Notes on a nanobody against a THIF-type domain

The most distinctive residue of this site is a tryptophan on the target, a broad aromatic surface on a helix with smaller nonpolar side chains nearby. The target is the THIF-type NAD/FAD binding fold domain-containing protein from Petrosaviidae, and the binder is a nanobody, which reaches it through its three variable loops, CDR1, CDR2 and CDR3. The binding effects described here are plausible, but they are predictions only, and the structures too were computed, not measured.

Target sequence: MGGGGGAEEELTAQETALYDRQIRVWGVDAQKRLSKAHVLVCGMNGTTTEFCKNIVLAGVGSLSLMDDHLVTEDDLNANFLIPHDESIYGGRSRAEVCCESLKDFNPMVRVAVEKGEPSLVFFIGLGVRIRST
Starting nanobody sequence: QVQLQESGGGLVQAGGSLRLSCAASGRTFILPTMGWYRQAPGKERELVATIRRSGIKNYADSVRGRFTIARDNAKNTVYLQMNSLNPEDTAVYYCNAQDPGGLFLPAEDYWGQGTQVTVSS

Modelled complex:
Amino acid sequence: MGGGGGAEEELTAQETALYDRQIRVWGVDAQKRLSKAHVLVCGMNGTTTEFCKNIVLAGVGSLSLMDDHLVTEDDLNANFLIPHDESIYGGRSRAEVCCESLKDFNPMVRVAVEKGEPSLVFFIGLGVRIRST
Amino acid sequence: QVQLQESGGGLVQAGGSLRLSCAASGRTFILPTMGWYRQAPGKERELVATIRRSGIKNYADSVRGRFTIARDNAKNTVYLQMNSLNPEDTAVYYCNAQDPGGLFLPAEDYWGQGTQVTVSS
């Protein structure tokens, strides 16, 4: 139980400084709503990785990545989040490698790998779902 | 606004070493990737090395094994240790940092003014 007041927390000084330019574009209320959003992205390719970078930089509350395909050499040219270093990507899924790279962009955003079968309907109720094939 | 200040250049004999530093200043920010580029007279600017906030490094083939890049995230400073220098390493070395942008904000590159490295034989 609790009042509705907990959802109206102010941005910290660090958040305000970090997001200053975008706050000038869409306002502090929009930034606060974004910081509470939960996004699931299914499939890591050039389009979805660019989207992930942008929402992580914008300060989304959390981002879950679902893609259990192992990284291939073709991914290196198509996915800028994957370092060209086999000691880093070898034997790992696209989601795992991209998750680590995305944390470089904004350590304040919770980025995690989502495993198991996707329940796509779950995330529609709590945030934005993006699937790539 | 990000400002980059290089230091550590100079004249050194072949086989010698130099350490370049680049400090980023300005408003509070996160710089995912910082690096060094160089430009010799009459040539195009070329990549020397990059380093991610996580410590992941990338080197040009011409410097691999001789140069080492490192960064101190708390100080927003990147370093380039240059060993076994030869005259072909003579160039102006530029620090680079990328502002990745964001939703509706374009990515932008920031460059230092450069520091001269001269390797005499």

Residues are numbered sequentially along each chain as shown, not by an antibody scheme. The tryptophan is the target's W26. Around it lay the target's Q22, V25 and A58, with L57 close by. The target's L18 and P107 offered another nonpolar patch, while its R21 and D104 supplied opposite charges. In the starting design, CDR1 covered L18, P107, D104 and F105 of the target, CDR2 worked around D104, S101 and I88, and CDR3 reached W26. Each design below was built on the best design so far and compared with it.

The first design was I30L + L103Q. In CDR1, the binder's I30 had packed against the target's L18 and P107; in CDR3, its L103 had packed against W26, N54 and A58. Should the binder carry I30L + L103Q, its affinity for the target was predicted to fall, so the starting design was kept. The model gave no reliable placement for either new side chain. A likely contributor was Q103, whose polar side chain suited a largely nonpolar patch poorly, though the pair was not separated.

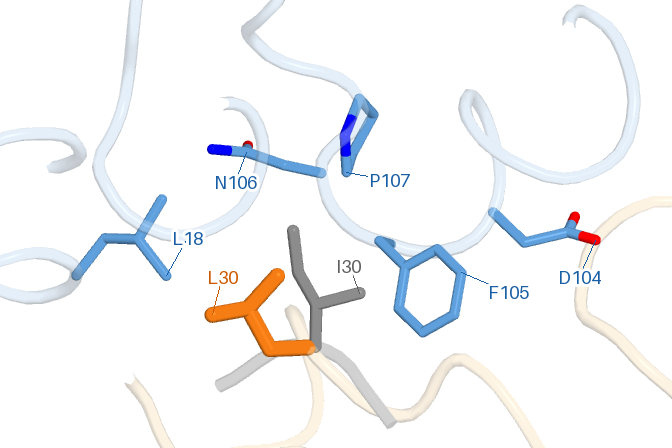
Close-up of I30L, with the old side chain in gray, the new one in orange and the target's L18, D104, F105, N106 and P107 in blue. The close-ups each come from a single predicted structure, whose polar contacts are dashed; the text counts only contacts that most of the models share.

The next design, R53E + L103W, changed CDR2 and CDR3 together. The binder's R53 had lain against the target's D104, and L103 had its contacts with W26, N54 and A58. Versus the running best, R53E + L103W was predicted to bind far worse, and it was dropped. Neither new residue settled into a dependable position. E53 probably hurt by putting a negative charge where the target already had one, at D104; the share owed to W103 could not be told.

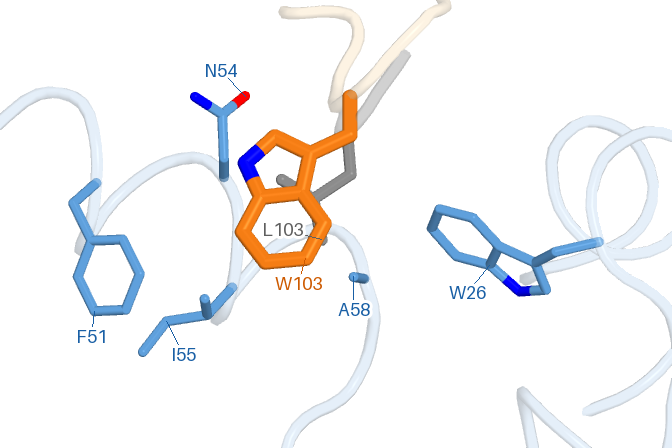
Close-up of L103W with the target's W26, F51, N54, I55 and A58.

R52N was a single replacement in CDR2, where the binder's R52 had hydrogen-bonded to the target's S101. The predicted affinity conferred by R52N trailed that of the running best, which stayed the starting design. No trustworthy contacts were modelled for N52. Asparagine is shorter than arginine and carries no charge, and either loss may have mattered this close to the acidic D104.

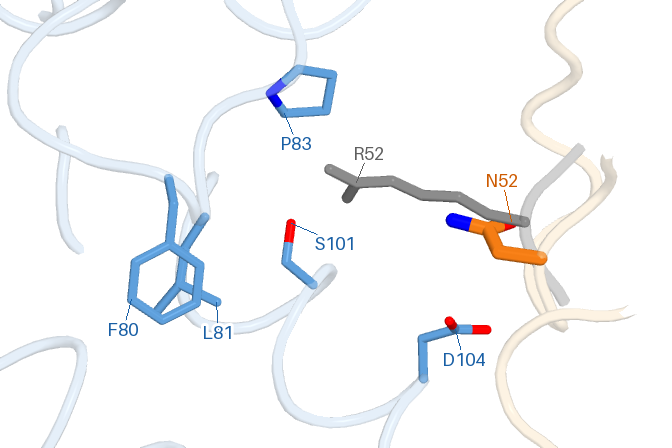
Close-up of R52N with the target's F80, L81, P83, S101 and D104.

F29Y + I30V altered two neighbors in CDR1. The binder's F29 had made only slight contact with the target's L18, while I30 had packed against L18 and P107. For F29Y + I30V against the target, the prediction was roughly no effect, and the starting design was retained. Y29 now packed against the target's Q14, A17 and L18, but V30 kept only a light touch on L18. The binder's R27 gained a salt bridge with the target's D20, while R53 lost its contact with D104. These gains and losses may have offset one another.

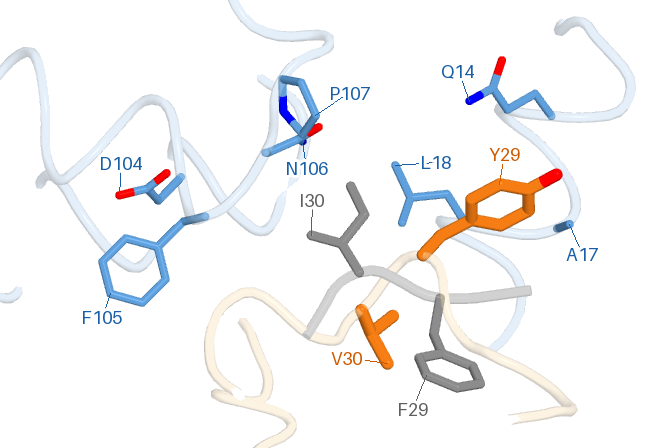
Close-up of F29Y + I30V with the target's Q14, A17, L18, D104, F105, N106 and P107.

F104L + L105R fell at the tip of CDR3. The binder's F104 had packed against the target's W26, and L105 against R21 and Q22. The call on F104L + L105R was worse, again as a prediction, and the pair was not carried forward. Neither new side chain could be placed with confidence. R105 probably brought a positive charge too near the target's own R21, and L104 gave up the aromatic ring beside W26; which counted more was not resolved.

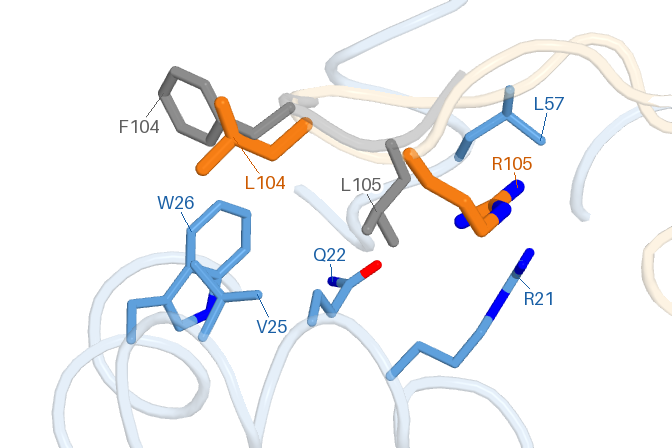
Close-up of F104L + L105R, laid onto the earlier design's pose, with the target's R21, Q22, V25, W26 and L57.

S54E + G101A paired a CDR2 residue with one in CDR3. The binder's S54 had hydrogen-bonded to the target's D104, one bond coming from its backbone, and G101 had only grazed L57. Should the binder carry S54E + G101A, its predicted affinity for the target would fall by a large margin, so the starting design remained the best. The new contacts were left undefined. The likelier culprit was E54, since its negative charge would have faced that of D104.

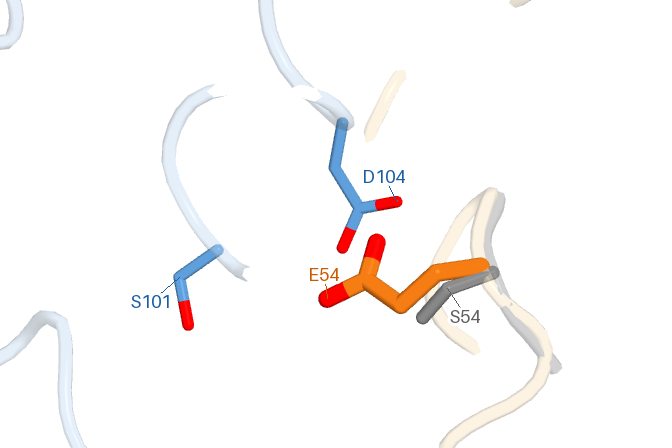
Close-up of S54E, laid onto the earlier design's pose, with the target's S101 and D104.

P32S tested a CDR1 position by itself. The binder's P32 had packed against the target's D104 and F105. Versus the running best, P32S was predicted to bind far worse, and P32 was kept. S32 had no settled contacts in the model. Serine is smaller and more polar than proline, so it probably covered the aromatic F105 less well.

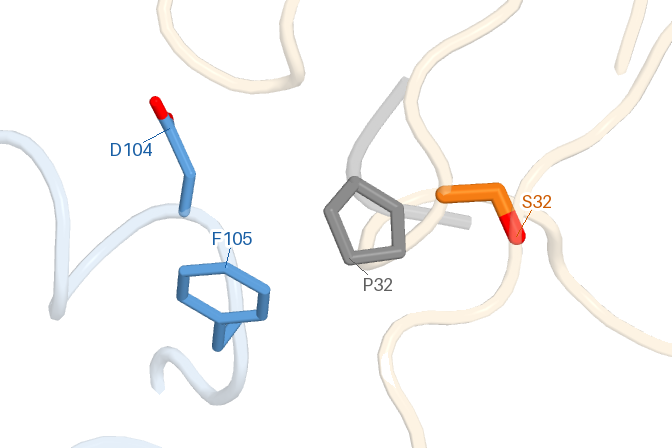
Close-up of P32S, laid onto the earlier design's pose, with the target's D104 and F105.

P32L + Q98L put leucine at that same CDR1 position and at a CDR3 position, Q98, that had no steady contact with the target. The affinity predicted for P32L + Q98L trailed that of the running best, and the starting design stood. Neither leucine was confidently placed. L32 was nonpolar, as proline is, but bulkier and more flexible, which may have suited the surface at D104 and F105 less well.

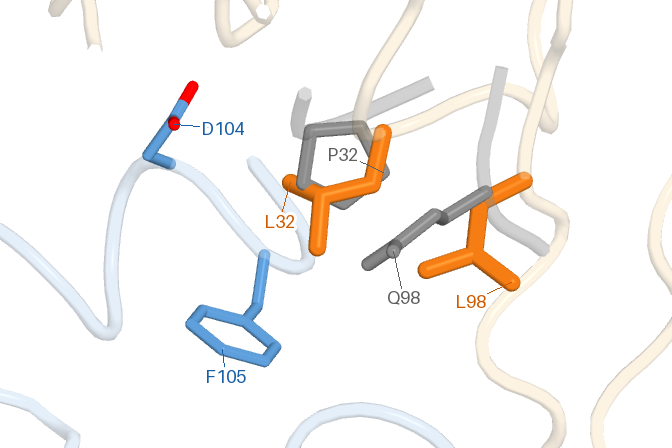
Close-up of P32L + Q98L with the target's D104 and F105.

P32L + L103Y kept the leucine in CDR1 and placed a tyrosine in CDR3. P32 had covered the target's D104 and F105, and L103 had covered W26, N54 and A58. For P32L + L103Y against the target, the prediction was unfavorable, and the starting design was still the one to build on. The model was unsure of both new residues. Y103 was larger than leucine and added a hydroxyl group, a possible burden in that patch, but L32 was present too.

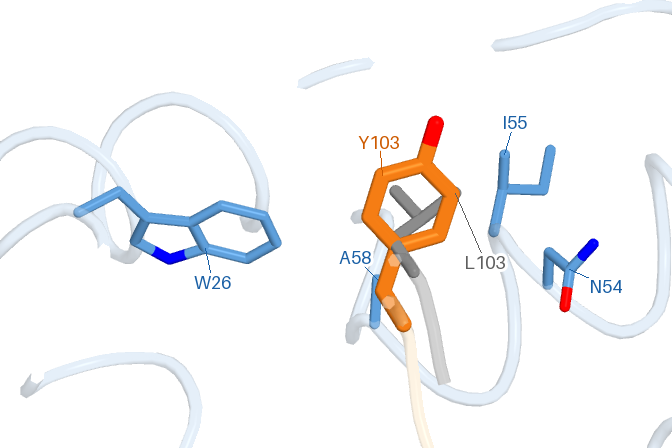
Close-up of L103Y with the target's W26, N54, I55 and A58.

I30S + P32Y changed two CDR1 contacts at once, I30 against the target's L18 and P107 and P32 against its D104 and F105. The predicted call on I30S + P32Y was much worse, and neither replacement was kept. No firm contacts emerged for S30 or Y32. Small, polar S30 was probably a poor partner for the nonpolar L18 and P107, though Y32 may have done harm as well.

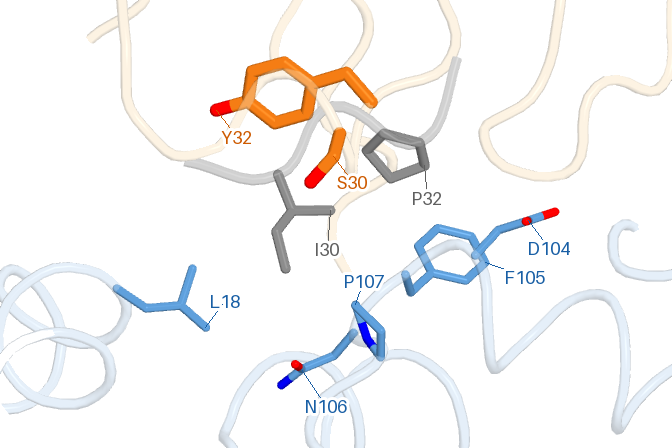
Close-up of I30S + P32Y, laid onto the earlier design's pose, with the target's L18, D104, F105, N106 and P107.

P100L was a single replacement in CDR3, where the binder's P100 had packed against the target's L57 and F105. Should the binder carry P100L, its affinity for the target was expected to fall, so P100 stayed. L100 had no clear resting place in the model. As both residues are nonpolar, leucine's greater size and flexibility are the more likely explanation.

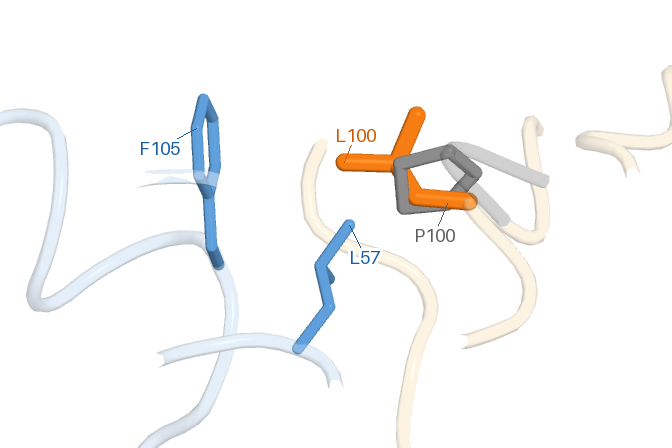
Close-up of P100L with the target's L57 and F105.

I30F, also alone, returned to the CDR1 residue that had packed against the target's L18 and P107. Versus the running best, I30F was predicted to bind far better, and it became the best design so far. F30 packed against the target's L18, L57 and N106. Nearby, the binder's F29 gained contacts with P107 and M108, and F104 gained one with Q22. The larger aromatic side chain probably covered more of this mostly nonpolar surface than isoleucine had.

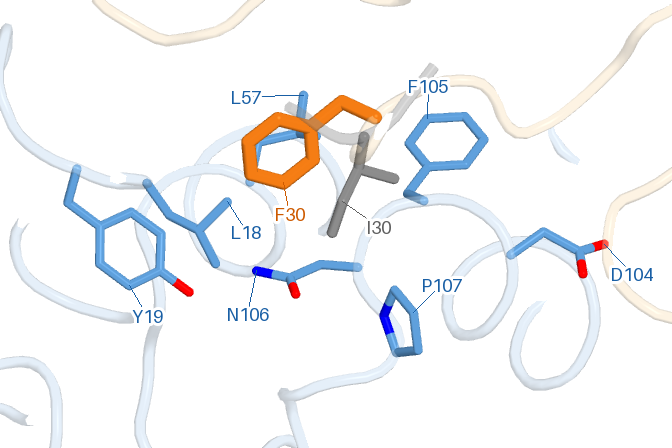
Close-up of I30F with the target's L18, Y19, L57, D104, F105, N106 and P107.

T28P + L103P, built on I30F, introduced two prolines. The binder's T28 had no steady contact with the target, and L103 now packed against W26 and N54. The predicted affinity conferred by T28P + L103P exceeded that of the running best, and both were carried forward. P28 packed against the target's A17 and L18, and P103 against Q22, W26 and A58. F30 gained P107 and M108, R52 gained P83, and F29 lost its contacts with L18, P107 and M108. The compact, nonpolar prolines seemed to suit both places, but the pair was not split.

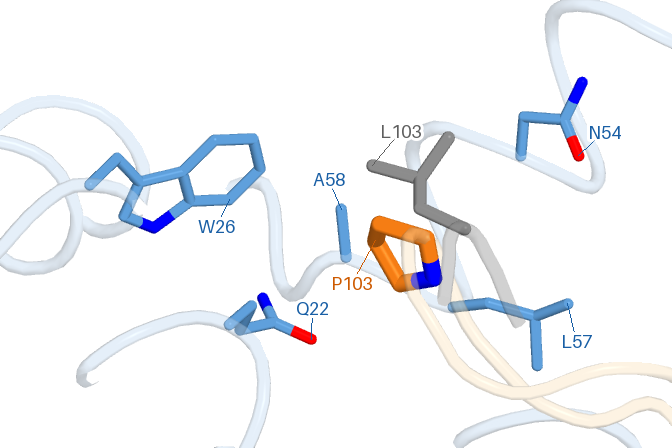
Close-up of L103P with the target's Q22, W26, N54, L57 and A58.

P103K + F104Y tested the new CDR3 surface. The binder's P103 had packed against the target's Q22, W26 and A58, and F104 against R21, Q22, V25 and W26. For P103K + F104Y against the target, the prediction was strongly unfavorable, and the previous best was kept. Both new side chains lacked a dependable pose. K103 probably set a charge against a largely nonpolar patch, while Y104 kept the ring but added a polar group.

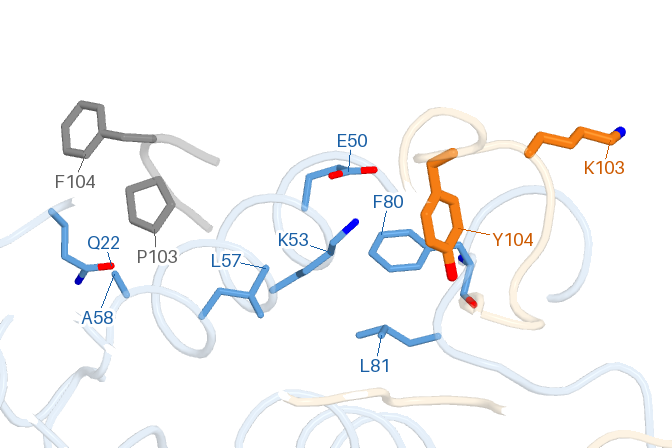
Close-up of P103K + F104Y, laid onto the earlier design's pose, with the target's Q22, E50, K53, L57, A58, F80 and L81.

F29V + R52K joined CDR1 and CDR2. The binder's F29 had only brushed the target's L18, and R52 had packed against P83 and hydrogen-bonded to S101. The call on F29V + R52K was better, as a prediction, and it became the best design so far. V29 still just brushed L18, and K52 touched P83 and D104 lightly. The contacts had thinned, so they do not explain the gain; K52 did at least keep a positive charge near the acidic D104.

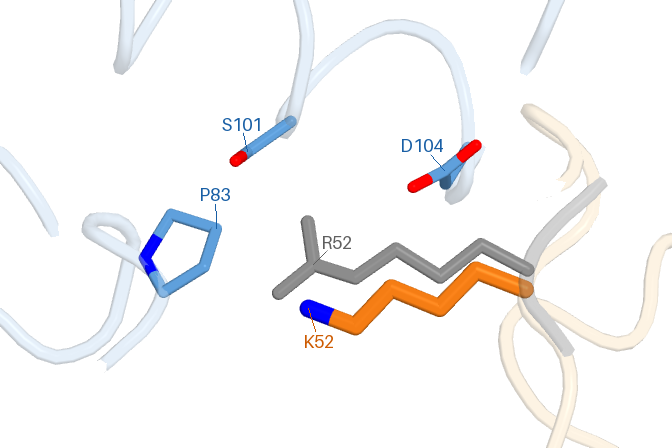
Close-up of R52K with the target's P83, S101 and D104.

K52V + P100Y replaced that lysine, with its light touches on the target's P83 and D104, and P100, which had packed against L57 and F105. Should the binder carry K52V + P100Y, its affinity was predicted to fall sharply, and the previous best remained. V52 packed against D104, Y100 kept L57 and F105, and S54 gained a hydrogen bond to D104, while L105 lost R21. These contacts do not account for so large a drop, though the loss of positive charge at position 52 may have contributed.

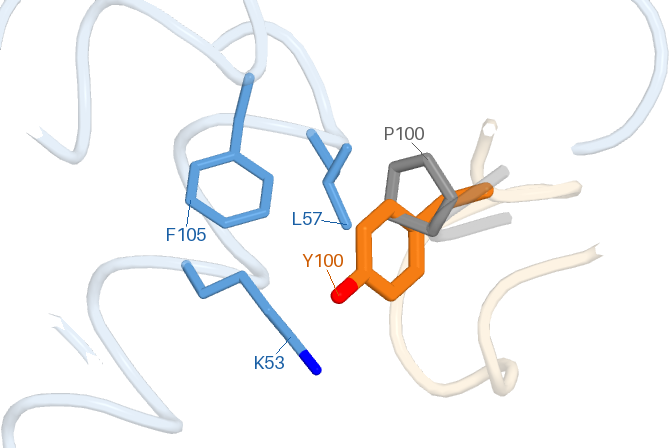
Close-up of P100Y with the target's K53, L57 and F105.

P32L + K52R brought leucine back to CDR1 and arginine back to CDR2. P32 had packed against the target's D104 and F105, and K52 had lightly touched P83 and D104. Versus the running best, P32L + K52R was predicted to bind far worse, and it was set aside. Neither side chain had a reliable placement. As arginine keeps the positive charge, L32 was perhaps the heavier cost, but the pair leaves that open.

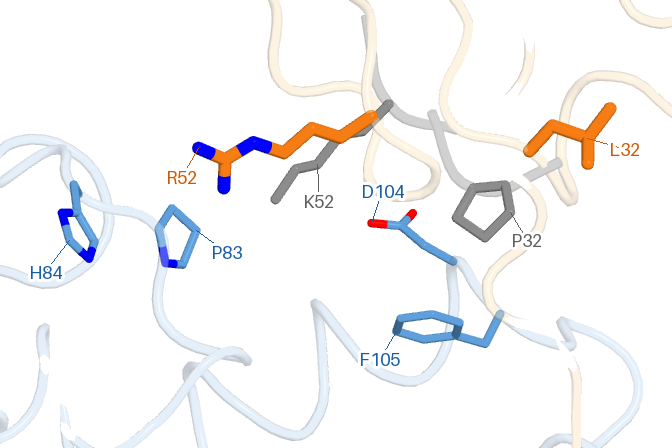
Close-up of P32L + K52R, laid onto the earlier design's pose, with the target's P83, H84, D104 and F105.

P28L + P103G removed both introduced prolines. P28 had packed against the target's A17, and P103 against Q22, W26 and A58. The predicted affinity conferred by P28L + P103G trailed that of the running best by a wide margin, and both prolines stayed. L28 packed against Q14, A17 and L18, but G103 only skimmed W26 and N54, F104 lost Q22, and the binder's R27 moved against the target's like-charged R21. Glycine has no side chain to cover W26, which probably outweighed what L28 gained.

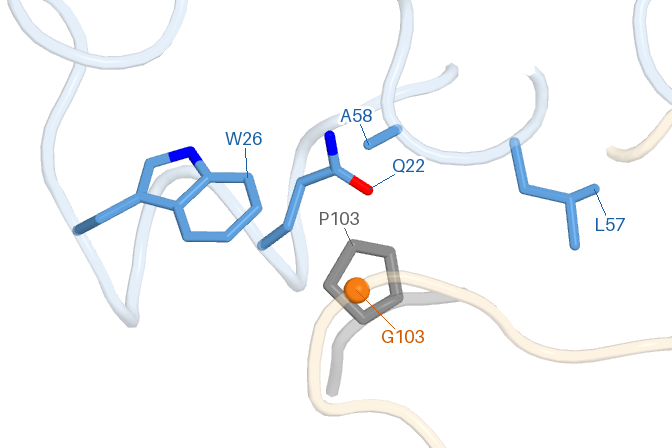
Close-up of P103G with the target's Q22, W26, L57 and A58.

The best design overall was therefore the one reached with F29V + R52K. It carried T28P, F29V, I30F, R52K and L103P relative to the start, and was predicted to bind far better than the starting design.

Final nanobody sequence: QVQLQESGGGLVQAGGSLRLSCAASGRPVFLPTMGWYRQAPGKERELVATIKRSGIKNYADSVRGRFTIARDNAKNTVYLQMNSLNPEDTAVYYCNAQDPGGPFLPAEDYWGQGTQVTVSS

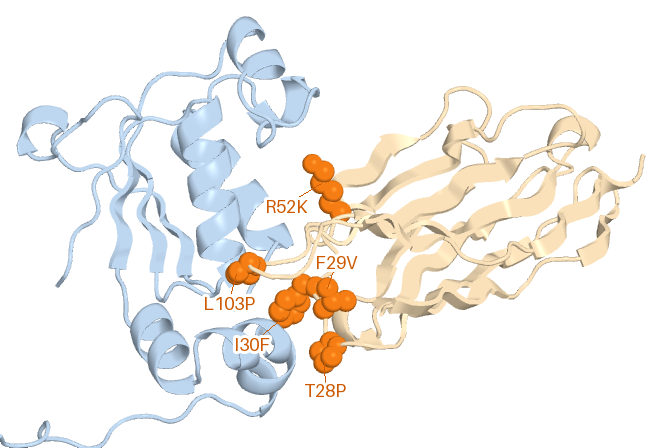
The whole final complex, with the target in pale blue, the binder in pale orange and the side chains that differ from the start as orange spheres.

What this target wants from a binder, so far as the predictions favor anything, is close nonpolar cover with charges matched at its edges. The clearest lesson is at position 30 in CDR1, where phenylalanine, tested alone, was strongly favored beside the target's L18, N106, P107 and M108. Position 32 favored proline against D104 and F105: serine alone was much worse, and every design with leucine or tyrosine there also lost ground, though always with a partner replacement. Position 100 favored proline against L57 and F105, with leucine alone worse and tyrosine tested only in a pair.

Around W26, the predictions favored a compact nonpolar residue at 103, where proline did best, and phenylalanine at 104. Glutamine, tryptophan, tyrosine, lysine and glycine at 103 all appeared in weaker designs, but every change at 103 and 104 came in company, so this advice is less certain. P28 likewise arrived with P103 and cannot be credited separately.

Near the acidic D104, position 52 favored a positive side chain: asparagine alone was worse, while lysine appeared in the best design, its own share unproven. R53 and S54 were best left alone, since the designs that put glutamate at either were much worse. The things to avoid are negative charge near D104, added positive charge near R21, and polar or missing side chains where W26, L18 and P107 need cover.